Student: The target is the BRCT domain of Arabidopsis thaliana BRCA1-associated RING domain protein 1.

Target sequence: EQTPAFTKELVLCGSALSKSDKKLMESLAVRFNATISRYWNPSVTHVIASTDEKGACTRTLKVLMGILNGKWIINAAWMKASLKASQPVDEEPFEI

Starting nanobody, numbered sequentially along the chain: EVQLVESGGGLVQTGDSLRLSCAASGSTSGIDLMAWFRQAPGKQRELVARVMSDGDIGYADFAKVRFTISRDTAKQTVYLQMSSLRPEDTAVYYCAVAGALRAYWGQGTQVTVSS

This is the structural model for those sequences.
């Protein structure tokens, strides 16, 4: 009940993701009927980034534009958790 | 802990030019991106132009020809030179910066273009 952001349309934009995380994103998009955008645009809802051991991510244009436009900036771990749960899980615990 | 001060707005006529300035102060060493947005009455706020700390620049389609963004890194100031202004450009123009996963916004400066 805490996933209103996924009730209508998910537009995912990956930022500096590994090959394995890109494949996870593709799987997530197929399973949850989400759109993947290769480039930043205002329709993006989630910017998905990998974090290092200190919780930092690369500050790419995608991440920075997401920040300015108030979009979710979330750790790639969100994808694994959502696939494991068979539904998009809450973003807040994965917010970078 | 970053403060943004916009200036340069005002009332002008169609065809005029204006130069907006936005000075950033405070903890500015972590700024990665500076941008101009605008919001016309009843419309969503939209990007006008942005510049990355490495110099990479992007424009919205409506701004490509008539507007120029620039940054003075020594002064931590971003400018928007607006040319050939039209009534459709009437809006509150906001300066914004992003860095360290945080966004900071100015209070906006009104630009009004009459015919």

Tutor: No experiment stands behind these structures or binding outcomes; all are predictions.

Student: Is the D32Y, A35T candidate predicted to bind more tightly than the starting nanobody?

Tutor: No, less tightly. In CDR1, the binder's Asp32 forms a salt bridge with target Arg59 and rests against Leu64. Tyrosine touches both, but offers Arg59 only a neutral hydrogen bond. Binder Thr35 presses more closely on target Leu68 than alanine does, and binder Leu33 gains target Met65. Losing the charge pair may outweigh these gains, though the substitutions aren't separated.

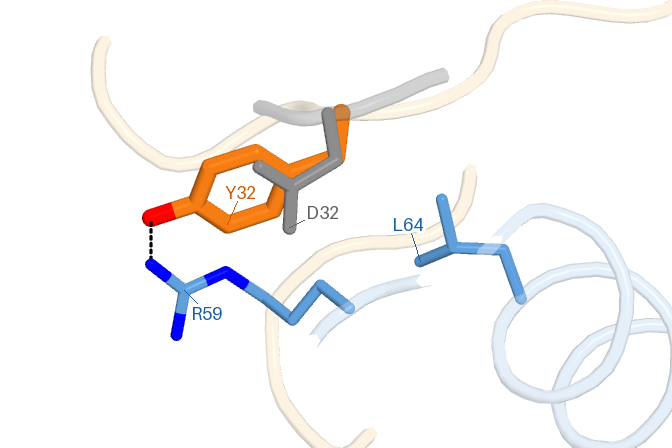
D32Y beside target Arg59 and Leu64, with the old side chain gray, the new one orange and target residues blue. These views use one predicted model apiece and draw its polar contacts as dashes; the text follows the consensus of the predictions, so the two can differ.

Student: A96M, A100Q and R102F: good idea or bad idea for binding?

Tutor: Bad idea; predicted binding drops sharply. These CDR3 residues originally just graze target Leu68, Arg59 and Ile67, respectively. The candidate has no reliable binding arrangement, so its contacts are unknown. Replacing two alanines with longer side chains could cause crowding, but no single substitution can be blamed.

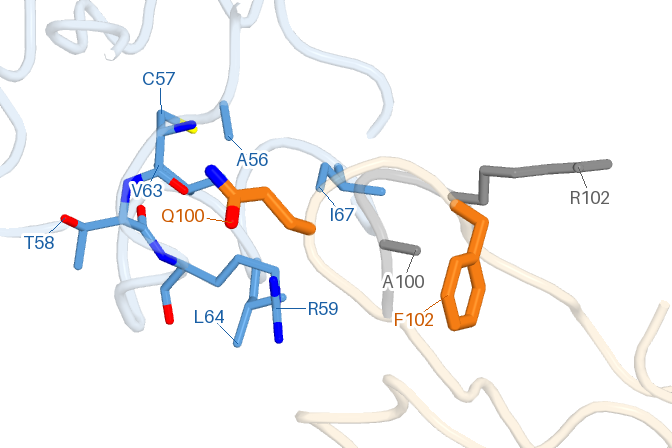
A100Q and R102F laid onto the earlier design's pose, near target Arg59, Val63, Leu64 and Ile67.

Student: How would you describe the impact of S53D on binding?

Tutor: Negligible, by prediction. Neither serine nor aspartate at this CDR2 position makes lasting contact with the target, so the new charge presumably has no partner. The starting nanobody remains the parent sequence.

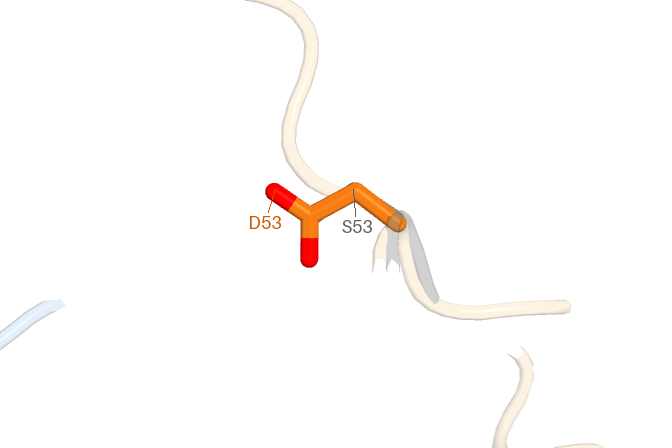
S53D, with no target residue near enough to draw.

Student: Is A98D expected to increase affinity?

Tutor: No; a large decrease is expected. Ala98, in the binder's CDR3, lies against Leu64 and Leu68 on a target helix. With aspartate, the complex can't be modelled convincingly. Burying a carboxylate among leucines would strip away its water without supplying a polar partner, which probably explains the result.

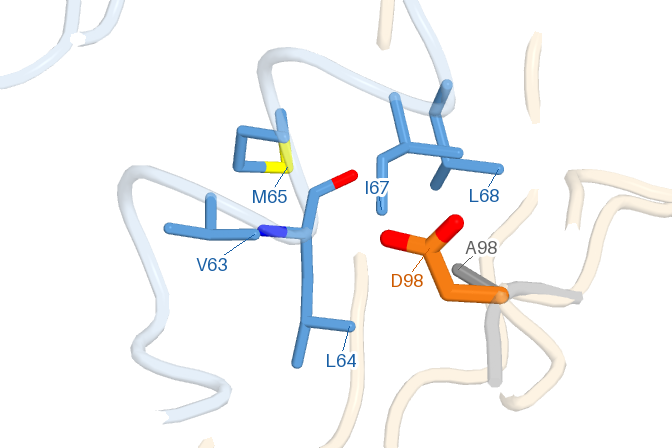
A98D laid onto the earlier design's pose, facing target Leu64, Ile67 and Leu68.

Student: Do L33W, M52Y and A96S make this a better binder?

Tutor: No, a much worse one in the predictions. The binder's Leu33 in CDR1 and Met52 in CDR2 both meet target Leu64, with Met52 also covering Leu61, while Ala96 skims Leu68. No dependable docking emerges after the change. The aromatic rings may be too bulky against the helix, although the serine could contribute too.

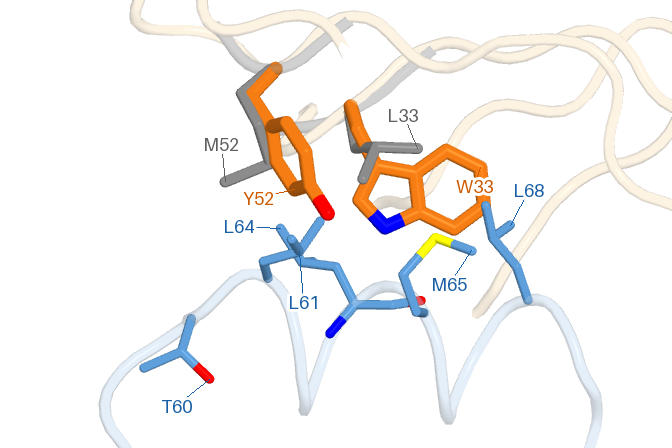
M52Y and L33W laid onto the earlier design's pose, near target Leu61, Leu64 and Met65.

Student: How would binding shift if the binder took on V97T and L101I?

Tutor: It would likely weaken. In CDR3, Leu101 nestles against target Ile67 and Ile96, whereas isoleucine hardly reaches either. Branching nearer the backbone may leave less bulk where those residues sit. Binder position 97 only brushes target Leu68 with either side chain, but threonine's polarity might also cost something.

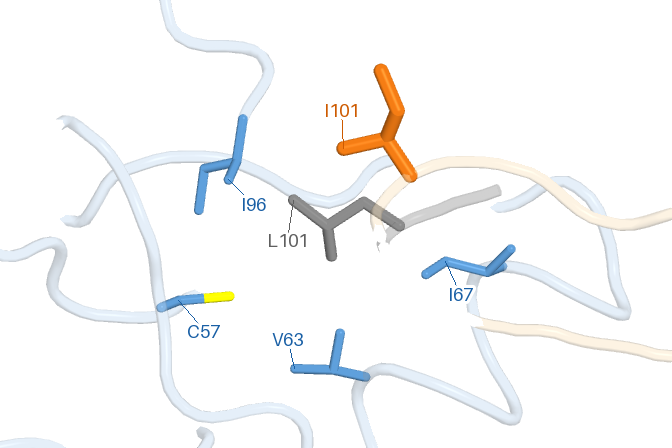
L101I near target Val63, Ile67 and Ile96.

Student: Is the L33V, A103V candidate predicted to bind more tightly than the parent sequence?

Tutor: No, far less tightly. The binder's Leu33 contacts target Leu64, and Ala103 in CDR3 contacts Leu68. The candidate's placement is too uncertain to assign new contacts. Shortening one side chain and enlarging the other may spoil the fit, even though both stay hydrophobic.

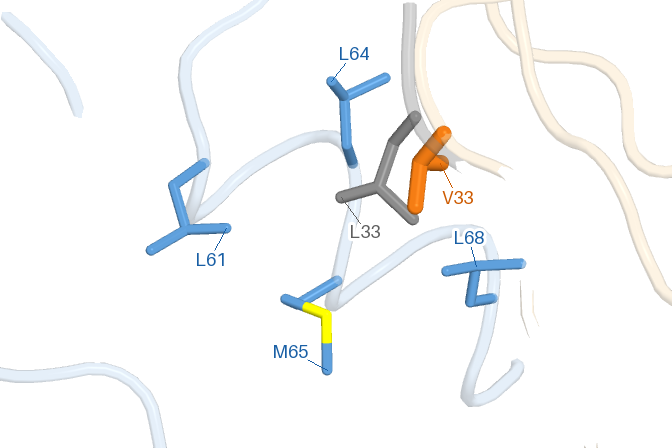
L33V near target Leu61, Leu64, Met65 and Leu68.

Student: D32M, A96S and A100Q: good idea or bad idea?

Tutor: Bad idea; modelled binding drops. Binder Met32 still lies against target Arg59 and Leu64, but cannot form the salt bridge. Binder Ser96 and Gln100 remain marginal contacts, and Ala98 loses target Leu64. As with tyrosine, removing Asp32's charge accompanies a setback, which suggests the charge matters without isolating it.

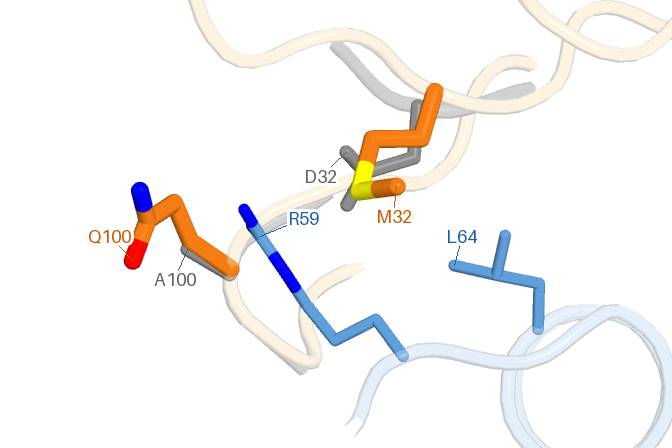
D32M and A100Q with target Arg59 and Leu64.

Student: How would you describe the impact of L33I?

Tutor: Positive, according to the prediction. Isoleucine keeps the contact with target Leu64 and adds Leu68, although binder Ala98 slips off Leu64. The two side chains are equal in size and similarly hydrophobic, so shape is the likely advantage. This candidate becomes the parent sequence.

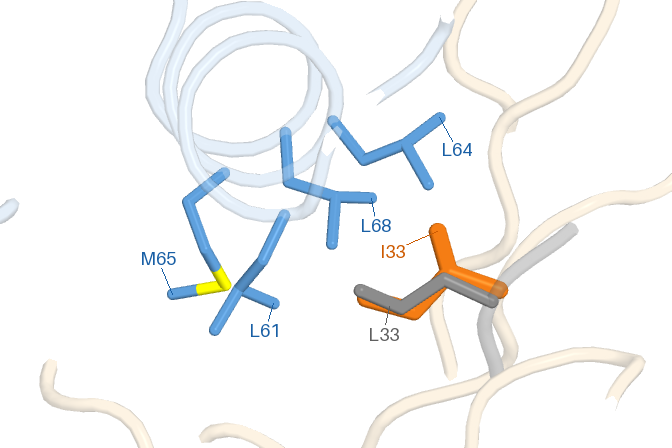
L33I facing target Leu61, Leu64, Met65 and Leu68.

Student: Is V97L expected to increase affinity?

Tutor: No; a decrease is expected. Both valine and leucine at this CDR3 position make only glancing contact with target Leu68, so the contacts don't explain the loss. Valine may support the binder's own structure better.

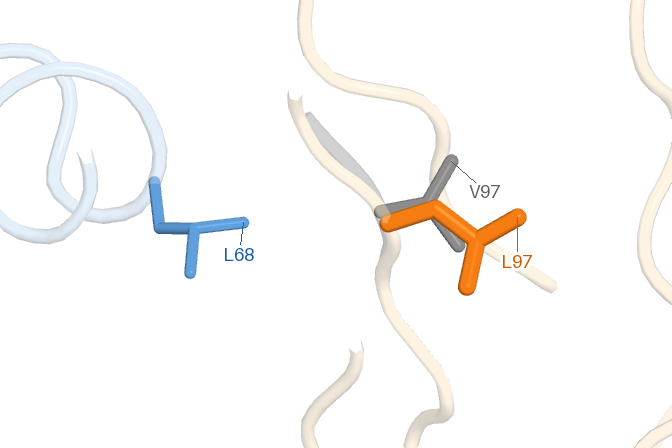
V97L near target Leu68.

Student: Do R50G and A98D make this a better binder?

Tutor: No, a far worse one, as computed. In the parent sequence, Arg50 in CDR2 leans on target Leu61, and Ala98 on Ile67 and Leu68. The candidate finds no credible position on the target. Glycine removes a packing side chain, but A98D is already very damaging alone, so we learn little about position 50.

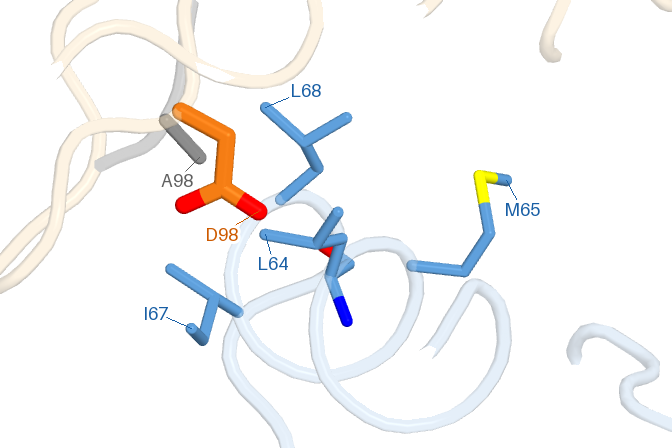
A98D laid onto the earlier design's pose, near target Leu64, Ile67 and Leu68.

Student: How would binding shift with R50Y, V97F and A98I?

Tutor: It would likely weaken greatly. The binder's Arg50 meets target Leu61, Val97 grazes Leu68, and Ala98 meets Ile67 and Leu68. With the replacements, no trustworthy complex forms in the model. Added hydrophobic bulk may exceed the available room, but I can't say at which position.

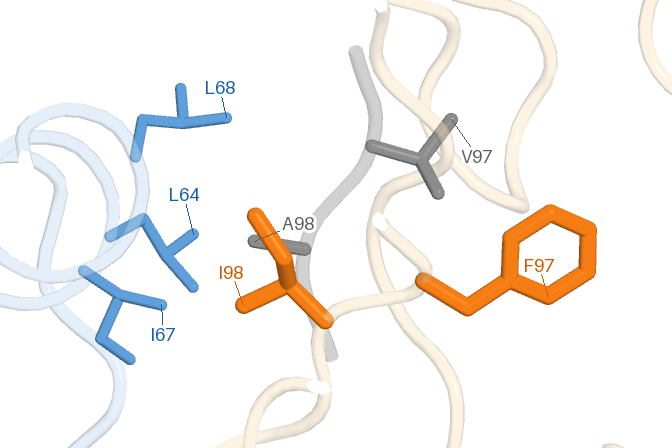
A98I and V97F near target Leu64, Ile67 and Leu68.

Student: Is the A98V, A103P candidate predicted to bind more tightly than the parent sequence?

Tutor: Yes, more tightly. Binder Val98 keeps target Ile67 and Leu68 and recovers Leu64, plausibly filling space that alanine leaves empty. Binder Pro103 settles against Ile67, which Ala103 only brushes in the parent sequence, and may stiffen CDR3. Binder Trp105 also gains target Leu68, while Leu101 exchanges target Ile96 for Arg59. The credit belongs to the pair, and both are carried forward.

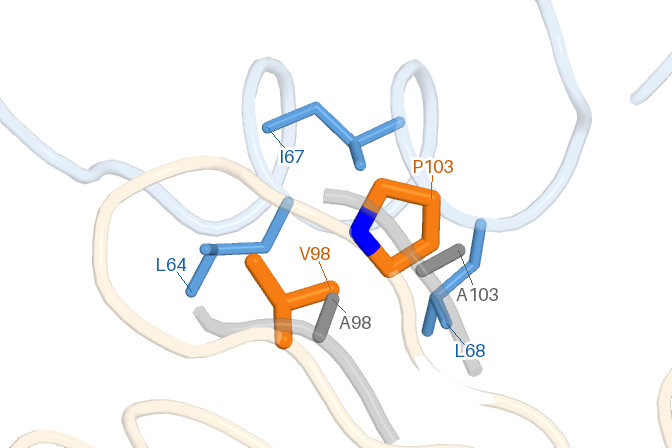
A98V and A103P with target Leu64, Ile67 and Leu68.

Student: I57K, G99A and L101M: good idea or bad idea?

Tutor: Good idea; predicted affinity rises. Binder Met101 retains target Arg59 and Ile67 and extends to Val63, perhaps because its flexible, unbranched chain reaches farther than leucine. Binder positions 57, in CDR2, and 99, in CDR3, have no persistent target contact before or after. Methionine offers the visible explanation, though the others could act indirectly. All three join the parent sequence.

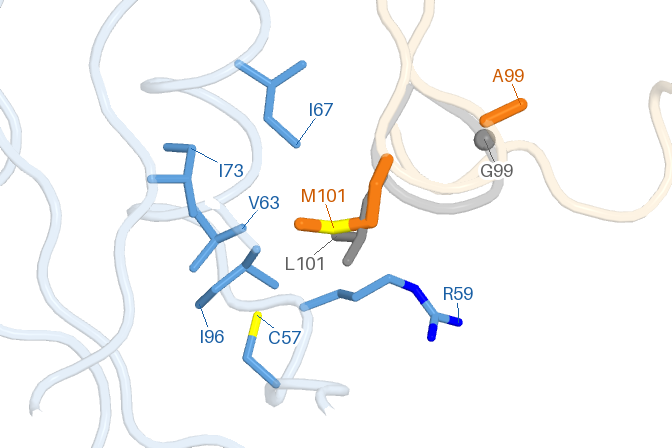
L101M and G99A near target Arg59, Val63 and Ile67.

Student: How would you describe the impact of I33L and M101L?

Tutor: Negative, most likely. Binder Leu101 keeps target Arg59 and Ile67 but gives up Val63, consistent with methionine's reach being useful. Binder Leu33 touches both Leu64 and Leu68 here, just as isoleucine does, so any advantage of isoleucine seems subtler than simply reaching Leu68.

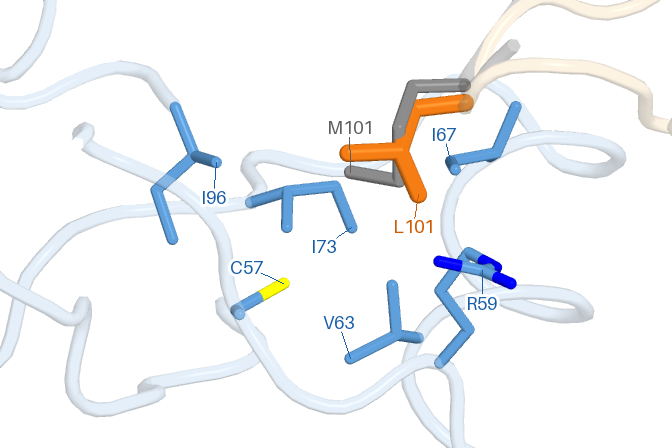
M101L near target Arg59, Val63 and Ile67.

Student: Is I33P expected to increase affinity?

Tutor: No; a steep decrease is expected. Proline holds target Leu64 but loses Leu68, and neighbouring Asp32 loses both its packing and its salt bridge with target Arg59. A new hydrogen bond from binder Gly30's backbone to Arg59 apparently can't compensate. Target Met65 also passes from binder Leu47 to Arg50. Proline's constrained backbone probably reshapes CDR1.

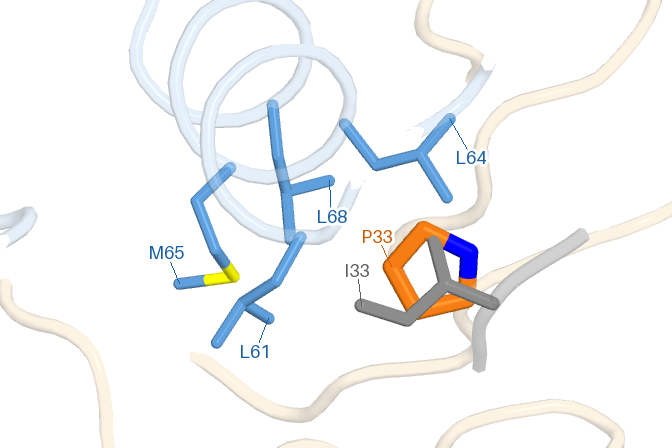
I33P facing target Leu61, Leu64, Met65 and Leu68.

Student: Does A96F make this a better binder?

Tutor: No, it is predicted to be much worse. Phenylalanine turns a faint contact with target Leu68 into a firm one. Binder Leu47 and Arg50 also move onto Leu68, and Met101 gains target Cys57. But Leu47 leaves target Met65, and both Arg50 and Met52 leave Leu61. The ring seems to push the nanobody into a different seating, sacrificing one end of the hydrophobic patch.

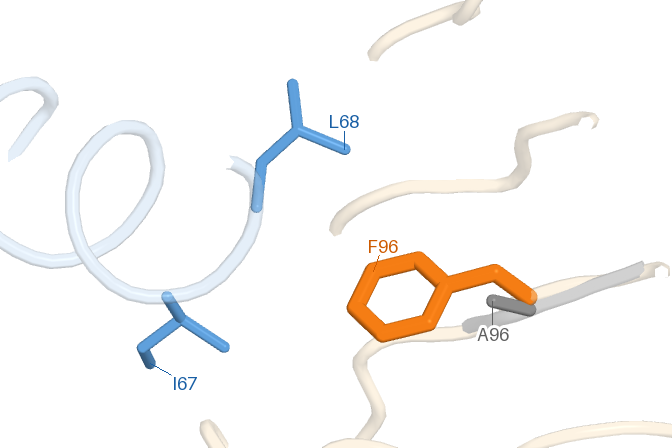
A96F near target Ile67 and Leu68, with the old binder laid onto the new pose.

Student: How would binding shift with I33L, V98A and M101L?

Tutor: It would likely weaken. Binder Leu33 keeps target Leu64 and Leu68, but Ala98 retains only Leu68, giving up Leu64 and Ile67, and Leu101 loses Val63. Binder Ala96 and Pro103 close in on Leu68, apparently without making up the difference. Since I33L and M101L already hurt as a pair, the cost of V98A is uncertain. The parent sequence stands.

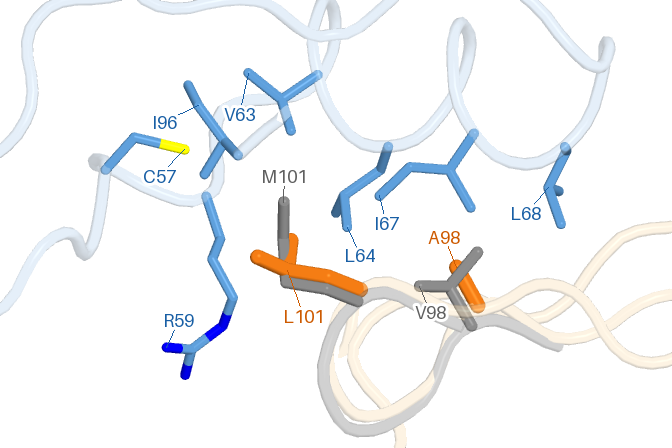
M101L and V98A near target Arg59, Val63, Leu64, Ile67 and Leu68.

Student: Which design comes out best overall?

Tutor: The one carrying L33I, I57K, A98V, G99A, L101M and A103P. It is predicted to bind far better than the starting nanobody, with a confidently modelled interface.

Final sequence: EVQLVESGGGLVQTGDSLRLSCAASGSTSGIDIMAWFRQAPGKQRELVARVMSDGDKGYADFAKVRFTISRDTAKQTVYLQMSSLRPEDTAVYYCAVVAAMRPYWGQGTQVTVSS

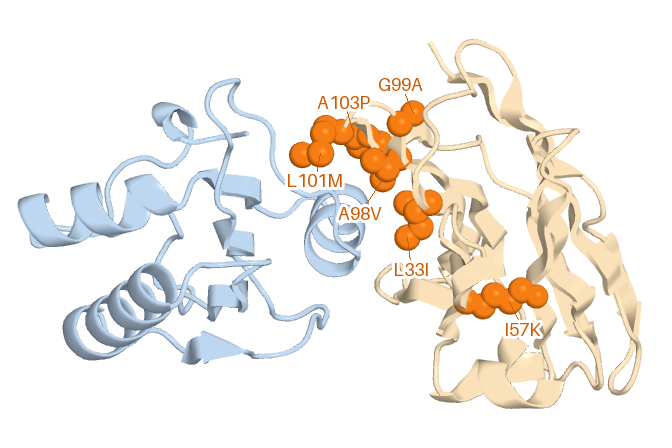
The final complex, with the target pale blue, the binder pale orange and side chains that differ from the start as orange spheres.

Student: What does this target want from a binder?

Tutor: The predictions favor closely fitted nonpolar side chains over its helical patch of Leu61, Val63, Leu64, Met65, Ile67 and Leu68, plus a negative charge beside Arg59 in the adjoining loop. The binder's Asp32 supplies that charge.

For packing, they favor branched Ile33 against Leu64 and Leu68, compact Val98 against Leu64, Ile67 and Leu68, flexible Met101 reaching Arg59, Val63 and Ile67, and Pro103 against Ile67. Of these, only Ile33 shows a benefit as a lone substitution. The binder's framework residues Phe37 and Leu47 cover Leu68 and Met65, while Arg50 and Met52 cover Leu61.

On the binder, the predictions argue against aspartate at 98, proline at 33, phenylalanine at 96 and leucine at 97, and more tentatively against removing Asp32's charge or adding several bulky side chains together. They favor filling small gaps while keeping the whole patch covered and the salt bridge intact.